The target is the pyridoxal phosphate homeostasis protein from an unclassified member of candidate division Zixibacteria.

Target sequence: MAKMSYQIARNIELVRQKIAKRCQSLGQDTAGITIVGITKTYPPQAAFEAIKAGLTDLGENRIQEAAEKIPQVQPRPIWHLVGHLQKNKVKKAVELFDCIQSVDSVELAGSISEKAGAMGKKMIIFLQVNSSGETQKSGFEPTEITKVIDELKSLPNLAISGLMTIGPLTEDTRQIEKSFAMTRNLFEQIQKMTGCGFNKLSMGMSGDYELALDYGANVLRIGTAIFGERRIDK

Starting minibinder sequence: MRRRSRPSEAARERFIRRIVEALEEALRTGKFDPEIEIEIIAEEDGMADWWDERYDEIMRYLREHFGDRFARFLRF

Predicted complex (target, then binder):
């Protein structure tokens, strides 16, 4: 039967070609670009096919779905949590994931630090910033995140490796560019405060990852462009 | 104690209403990721376990409610 596996592999190749073309036009090396295949709502088979096609990094939104899927996917990729992390699920997130991209408060970072320490683990985290304005509930406020960097750095058992944003839900490219530009500027500011280990800029999804490259994104979170239409009607 | 078995019908209806309202606002303003908002609302309402248990059913309801606009929420 024709094939989810063929289609996933073909879609990954198309995504890589678009990244390469955009990087070439920008004079940038593609070697530093990470594709995180977002597997939410897809079965473990889809995750396996993406790994077989060469992806090293996969991402999940929800802890419950991840807990069922992650043990079934071999060989193990680098797993990213990219959705909201509920406070009562921090221990499970630290058990399941290699990277948590959605850290948006000092309190949450402290909880991750504590649970990681209890497991003898050092967690890679990205700080999530709200680049979409006052009504968005997730993400550090841009004006507040720099005020807490020293406090975040004091937490043991964390590698604070980058900045993440989820841009606005819009087709207006000017609003998207504004979000990416603000996030890039903040990324540079925080990197100066924390040093060269803070080097991941996670922004850009299926609809706007090429544009995100223009603003220096080096971690791209791509779901439907790889895995196709999501199936919710079963 | 009844709290251990499941949330009340009123709590479930309030949660669903909050989700629909959040998704409608996201469509109007374009300012946040609706899937992340649902997880936040579930946490705020004490509905996280029920949301996990009934995820497929709730997502099916939301797809039916929003119709073609539902694809706008699947941005990853």

All structures and effects on binding described here are computed predictions, not measurements.

## Mutant 1: P34D

With P34D, predicted affinity decreases relative to the starting design. The binder's P34, in helix 2, rests against target L169, and the mutant cannot be placed reliably on the target. A charged aspartate is probably a poorer neighbour for leucine than the nonpolar proline ring.

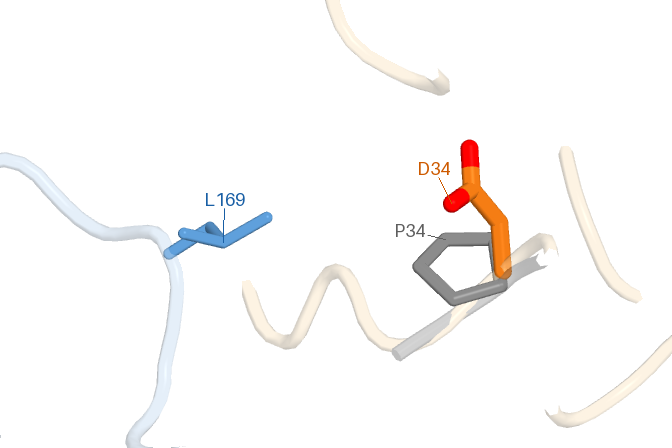
P34D beside target L169, with the old side chain in gray, the new one in orange and the target in blue. The close-ups each come from a single predicted structure, whose polar contacts are dashed; the text follows the consensus of the predictions, so the two can differ.

## Mutant 2: F32T+A42M+M59L

F32T+A42M+M59L is expected to be a much weaker binder. Beforehand, M59 in helix 3 lies against target I232, while loop residue F32 grazes target T135, Q136 and L169, and A42 grazes target Q86. The mutant's binding mode is uncertain, so no single edit can be blamed.

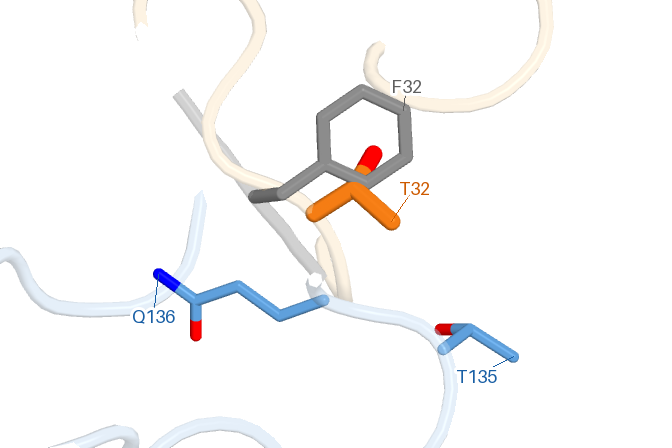
F32T near target T135 and Q136, with the mutant laid onto the earlier pose.

## Mutant 3: E39Q+E43L+R72S

For E39Q+E43L+R72S, predicted affinity is far lower. In helix 2, E39 forms a salt bridge with target R62, and E43 hydrogen-bonds to target H84 and the K87 backbone; the binder's R72 is peripheral. No dependable complex emerges, but a leucine side chain cannot make the hydrogen bonds of E43, a plausible part of the loss.

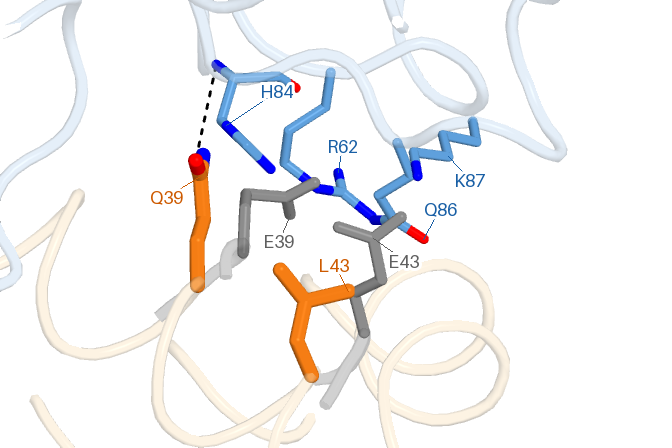
E39Q+E43L with target R62, H84, Q86 and K87.

## Mutant 4: E43R+Y55F+F70A

E43R+Y55F+F70A sharply decreases predicted affinity, and the new contacts cannot be resolved. Arginine replaces a hydrogen-bond acceptor facing the target's K87 backbone with a positively charged donor. Alanine removes the helix 4 ring that meets target I232, and Y55, beside target R62, loses its hydroxyl. Any of these could contribute.

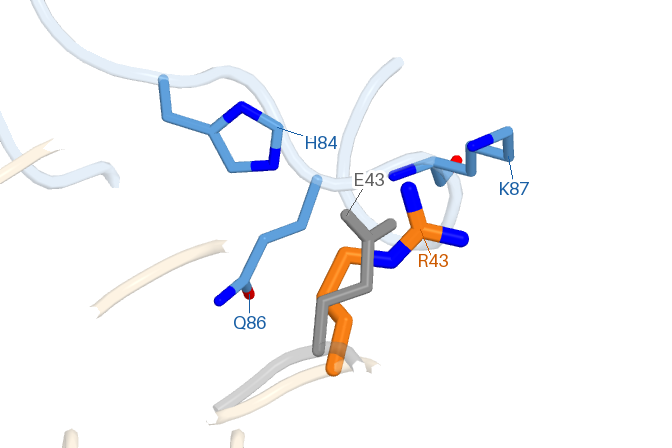
E43R near target H84, Q86 and K87, with the mutant laid onto the earlier pose.

## Mutant 5: Y55E

Y55E alone gives a far lower predicted affinity. Y55, in helix 3, leans against target R62. Although glutamate could in principle pair with arginine, the mutant has no trustworthy docked position. This suggests that a broad aromatic face matters more here than an opposite charge.

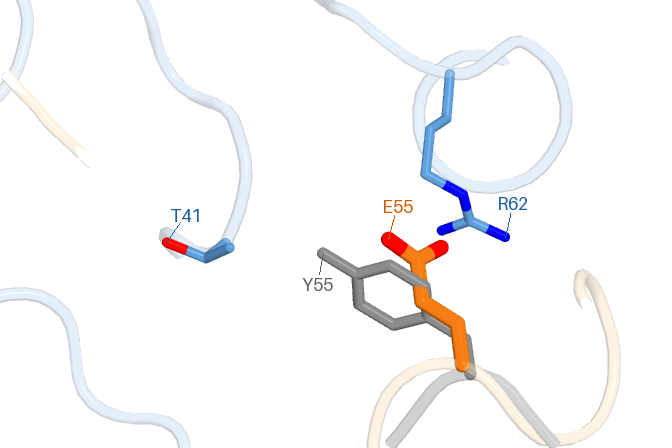
Y55E near target T41 and R62, with the mutant laid onto the earlier pose.

## Mutant 6: I36N+E39L+A48E

With I36N+E39L+A48E, predicted affinity increases, and this mutant becomes the running best. Where I36 only skims the target, N36 sits against target H84 and hydrogen-bonds to its backbone. L39 gives up the salt bridge to target R62 but stays in contact with R62 and H84. In helix 3, the longer E48 reaches target Q86 and N88. Together, the gains apparently outweigh the losses, which include the contacts of binder F76 with target I166 and R230.

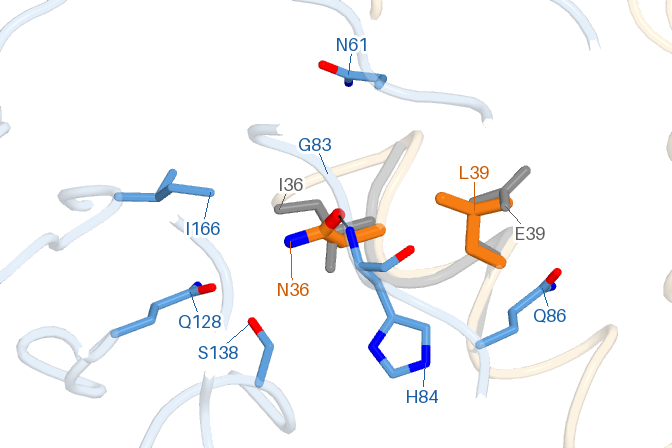
I36N+E39L among target residues including G83, H84 and Q86.

## Mutant 7: F32Q+R63K+D68G

F32Q+R63K+D68G is expected to bind much more weakly than the running best. F32 only brushes target L169, R63 brushes target I232, and D68 has no lasting contact. These sparse contacts do not explain the result, and the mutant's placement is unreliable. One possibility is that glycine destabilizes helix 4.

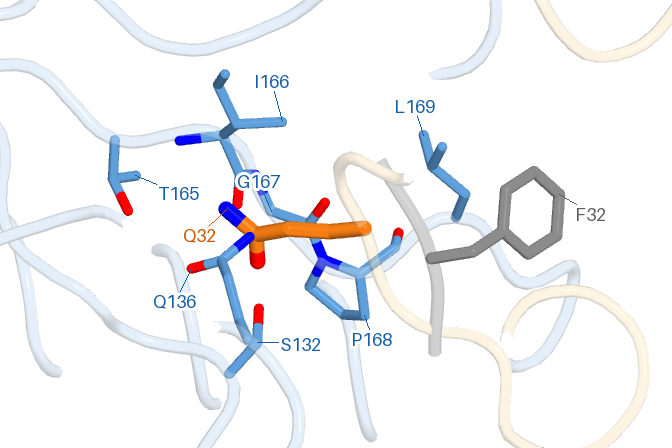
F32Q near target Q136, P168 and L169, with the mutant laid onto the earlier pose.

## Mutant 8: N36R+L39Y+F76R

After N36R+L39Y+F76R, predicted affinity decreases steeply. N36 and L39 both adjoin target H84, where larger side chains may not fit. The terminal F76 lies against target I38, K40 and M205, a partly nonpolar, partly positive site that seems ill suited to arginine. Without a reliable model of the complex, both explanations remain tentative.

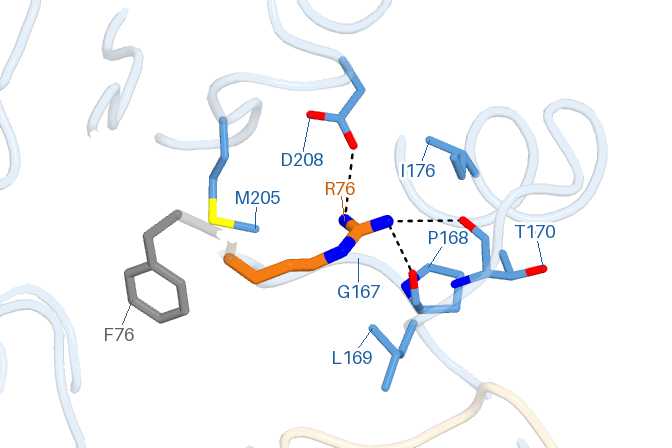
F76R with target residues including L169, M205 and D208.

## Mutant 9: A71D

A71D has a higher predicted affinity and is carried forward. Neither alanine nor aspartate at this helix 4 position holds a steady contact with the target in this comparison. Elsewhere, the backbone of binder F76 regains its hydrogen bond to target R230, so the benefit may come indirectly through the placement of the binder's tail.

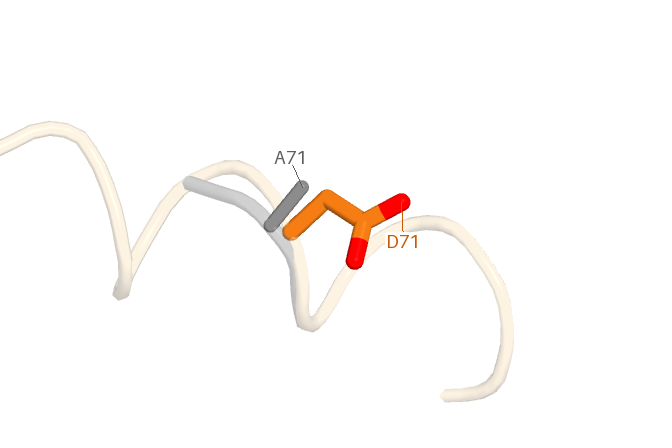
A71D, with no target residue close enough to draw.

## Mutant 10: L74V

L74V makes for a weaker predicted binder. In the tail, L74 nestles against target R230 and I232, and its backbone hydrogen-bonds to R230. Valine keeps only the packing against R230. Its shorter, beta-branched side chain probably fails to reach I232 and may shift the backbone as well.

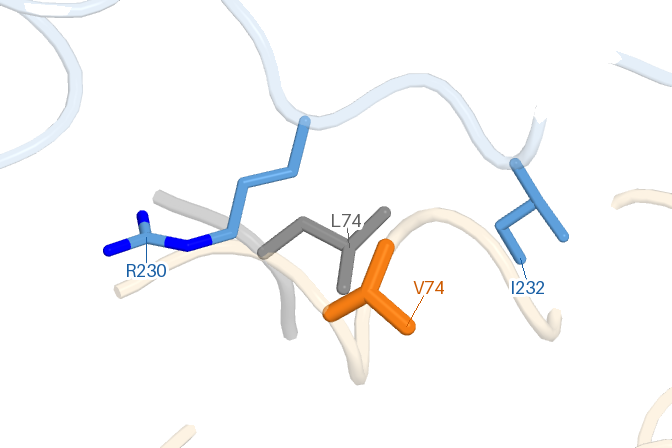
L74V beside target R230 and I232.

## Mutant 11: K31Y+D33S+F76S

K31Y+D33S+F76S increases predicted affinity and becomes the running best. In the loop before helix 2, Y31 settles against target S132, while S33 keeps the contact with target I166. S76 only skims target K40 and M205, which F76 pressed against. Nearby, binder N36 gains contact with target G83, and E37 trades its salt bridge with target K137 for a hydrogen bond to that residue's backbone. The edits cannot be credited separately, but the terminal ring appears dispensable in this combination.

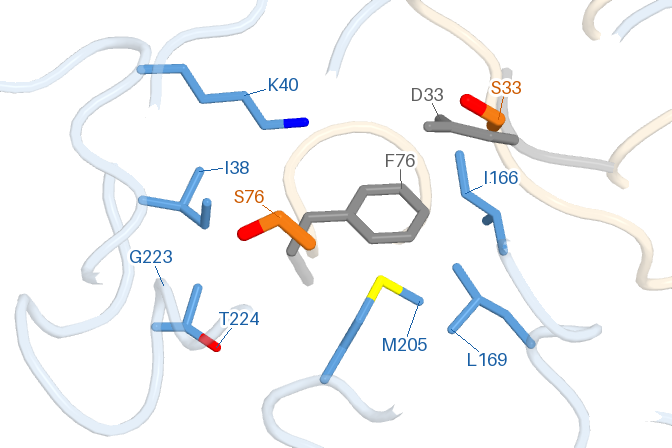
D33S+F76S with target residues including K40, I166 and M205.

## Mutant 12: N36E+E48S+R60N

For N36E+E48S+R60N, predicted affinity is lower. E36 retains the hydrogen bond to the target's H84 backbone and adds contact with I166. S48 hydrogen-bonds to target Q86 but no longer lies across Q86 and N88, and position 60 stays peripheral. Binder E37 and E44 also lose their hydrogen bond and salt bridge, respectively, to target K137, which may outweigh the local gains.

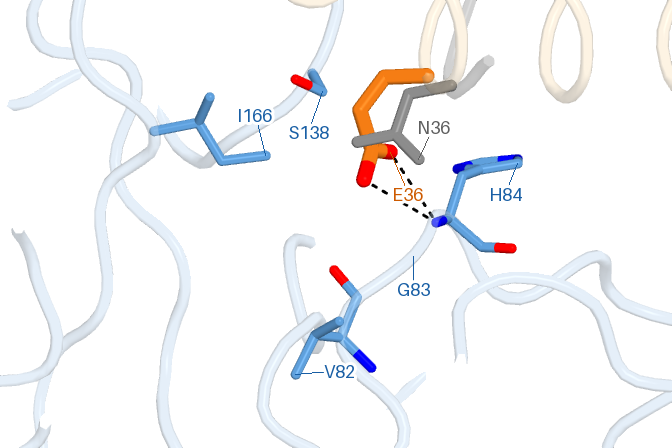
N36E among target residues including G83, H84 and I166.

## Mutant 13: E37W+D52W+S76E

E37W+D52W+S76E is expected to be a far weaker binder. In helix 3, D52 forms salt bridges with target R62 and K89, while E37 lies along target K137. Tryptophans remove negative charge and add bulk at both basic sites, a likely cost. The mutant has no convincing bound arrangement, and the part played by S76E is unknown.

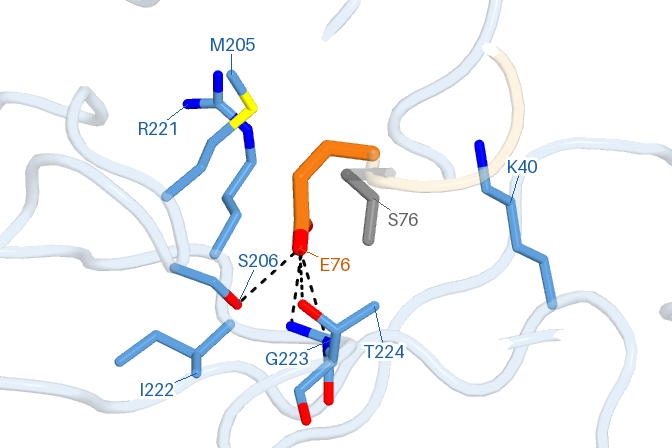
S76E with target residues including K40, M205, S206 and T224.

## Mutant 14: L39E+Y55F+D71S

L39E+Y55F+D71S leaves predicted affinity essentially unchanged, so the running best stays. E39 restores the salt bridge to target R62, and F55 still rests on that arginine. However, S71 loses a salt bridge to target R231 that D71 makes in the running best, and binder E48 slips away from target N88. The gains and losses may cancel.

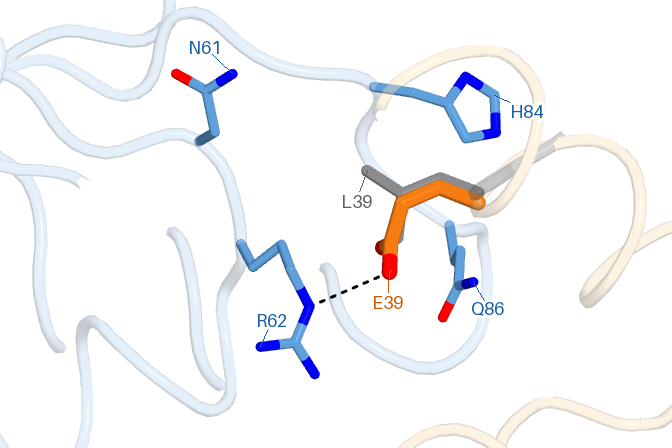
L39E with target N61, R62, H84 and Q86.

## Mutant 15: F32G

With F32G, predicted affinity is higher, and the edit is kept. Both phenylalanine and glycine make only glancing contacts around target G167 and L169. The gains appear elsewhere: binder E35 closes in on target K40, and binder R75 adds hydrogen bonds to K40 and the target's G167 backbone. Removing the side chain, or allowing backbone angles that glycine adopts easily, may let these residues seat better.

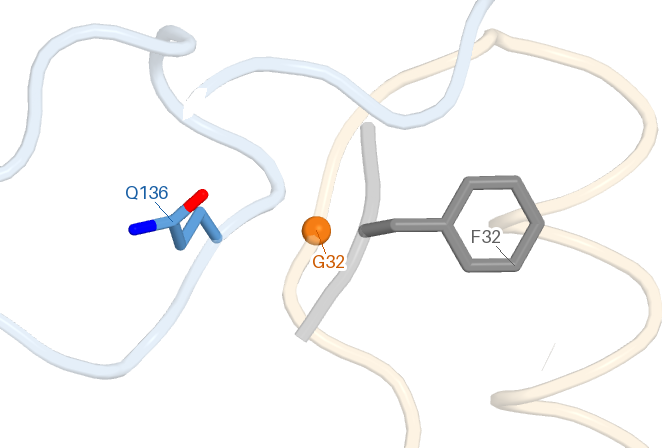
F32G near target Q136, with the old binder laid onto the new pose.

## Mutant 16: E35D+A42S+Y55F

E35D+A42S+Y55F decreases predicted affinity. D35 keeps the salt bridge to target K40 and adds a hydrogen bond to N61, S42 bonds to target Q86, and F55 stays against target R62. These local contacts do not explain the decrease. The cost may lie in the tail, where R75 loses its hold on target G167 and M205.

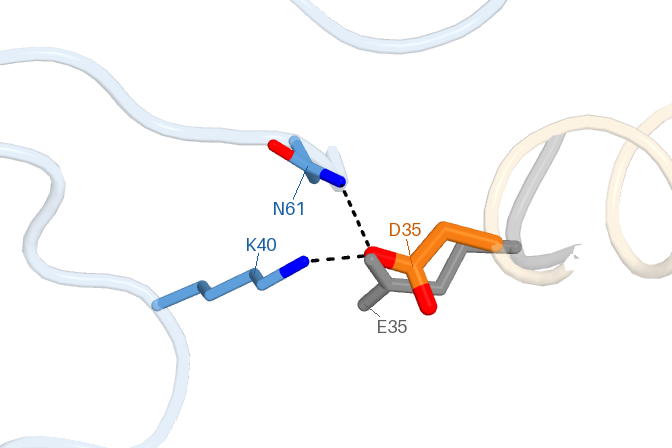
E35D beside target K40 and N61.

## Mutant 17: P34A+E35D+A42S

P34A+E35D+A42S is expected to be a weaker binder. D35 and S42 again hydrogen-bond to target N61 and Q86, but A34 loses proline's contact with target L169. Binder R75 also drops its hydrogen bonds to target K40, G167 and P168. As in the previous mutant, new polar contacts seem not to compensate for a loosened tail.

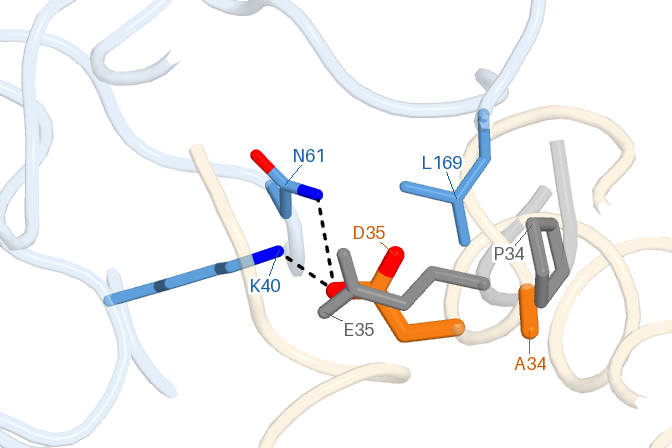
P34A+E35D with target K40, N61 and L169.

## Mutant 18: Y31A+G32F+E48A

With Y31A+G32F+E48A, predicted affinity is much lower. The restored F32 presses against target Q136 and P168, while binder R75 loses its hydrogen bonds to target K40, G167 and P168. This fits the idea that a ring here hinders the tail. A48 also retreats from target Q86 and N88, and A31 only brushes target L169, so the loss may be shared.

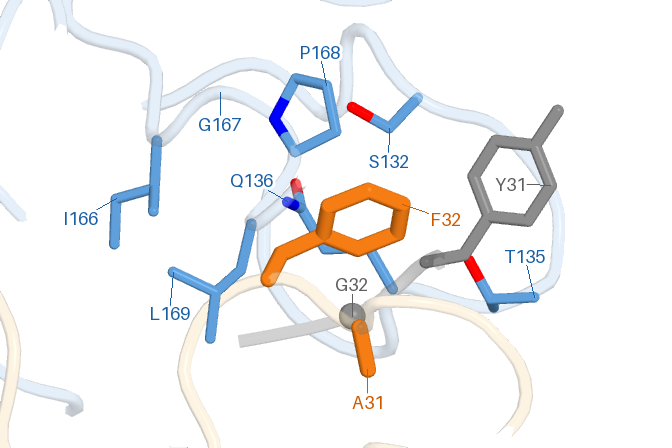
Y31A+G32F among target residues including S132, Q136, P168 and L169.

## The overall best and what the target favors

The overall best is mutant 15, which carries K31Y+F32G+D33S+I36N+E39L+A48E+A71D+F76S. Its predicted affinity is far higher than that of the starting design, and its interface is modelled with confidence.

Final sequence: MRRRSRPSEAARERFIRRIVEALEEALRTGYGSPENEILIIAEEDGMEDWWDERYDEIMRYLREHFGDRFDRFLRS

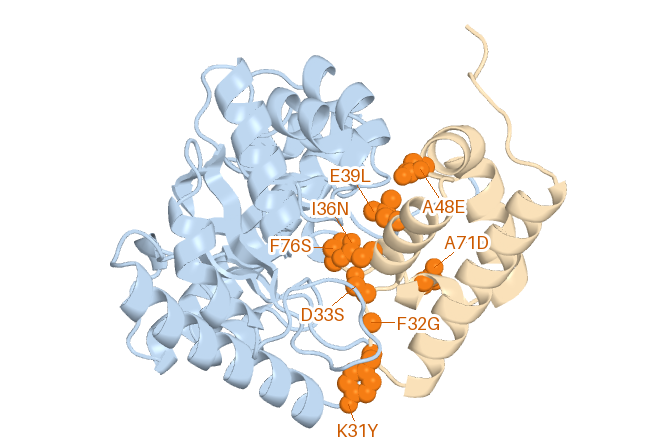
The final complex, with the target in pale blue, the binder in pale orange and side chains that differ from the start as orange spheres.

The predictions favor a binder whose helix 2 covers target H84 and Q86, using a compact polar residue at 36, leucine or glutamate at 39, nonpolar I40 and a hydrogen-bond acceptor at 43. A long side chain at 48 extends this patch to target N88. Acidic residues meet the surrounding positive charges: E35 pairs with target K40, E44 with target K137, and D52 with target R62 and K89. Most of these preferences rest on modelled contacts or combined edits.

Single edits give firmer support for proline at 34 against target L169, an aromatic ring at 55 against target R62, leucine at 74 against target R230 and I232, glycine at 32 and aspartate at 71. Binder M59 and F70 supply further nonpolar contact with I232. In the tail, the predictions favor keeping R75 bonded to the target's G167 and P168 backbone, while a small serine can serve at 76.

The predictions argue against acidic replacements at 34 or 55, shortening L74 and keeping a ring at 32. Less directly, they disfavor removing the carboxylates at 43 and 52, or gaining a local hydrogen bond while the contacts of R75 come loose.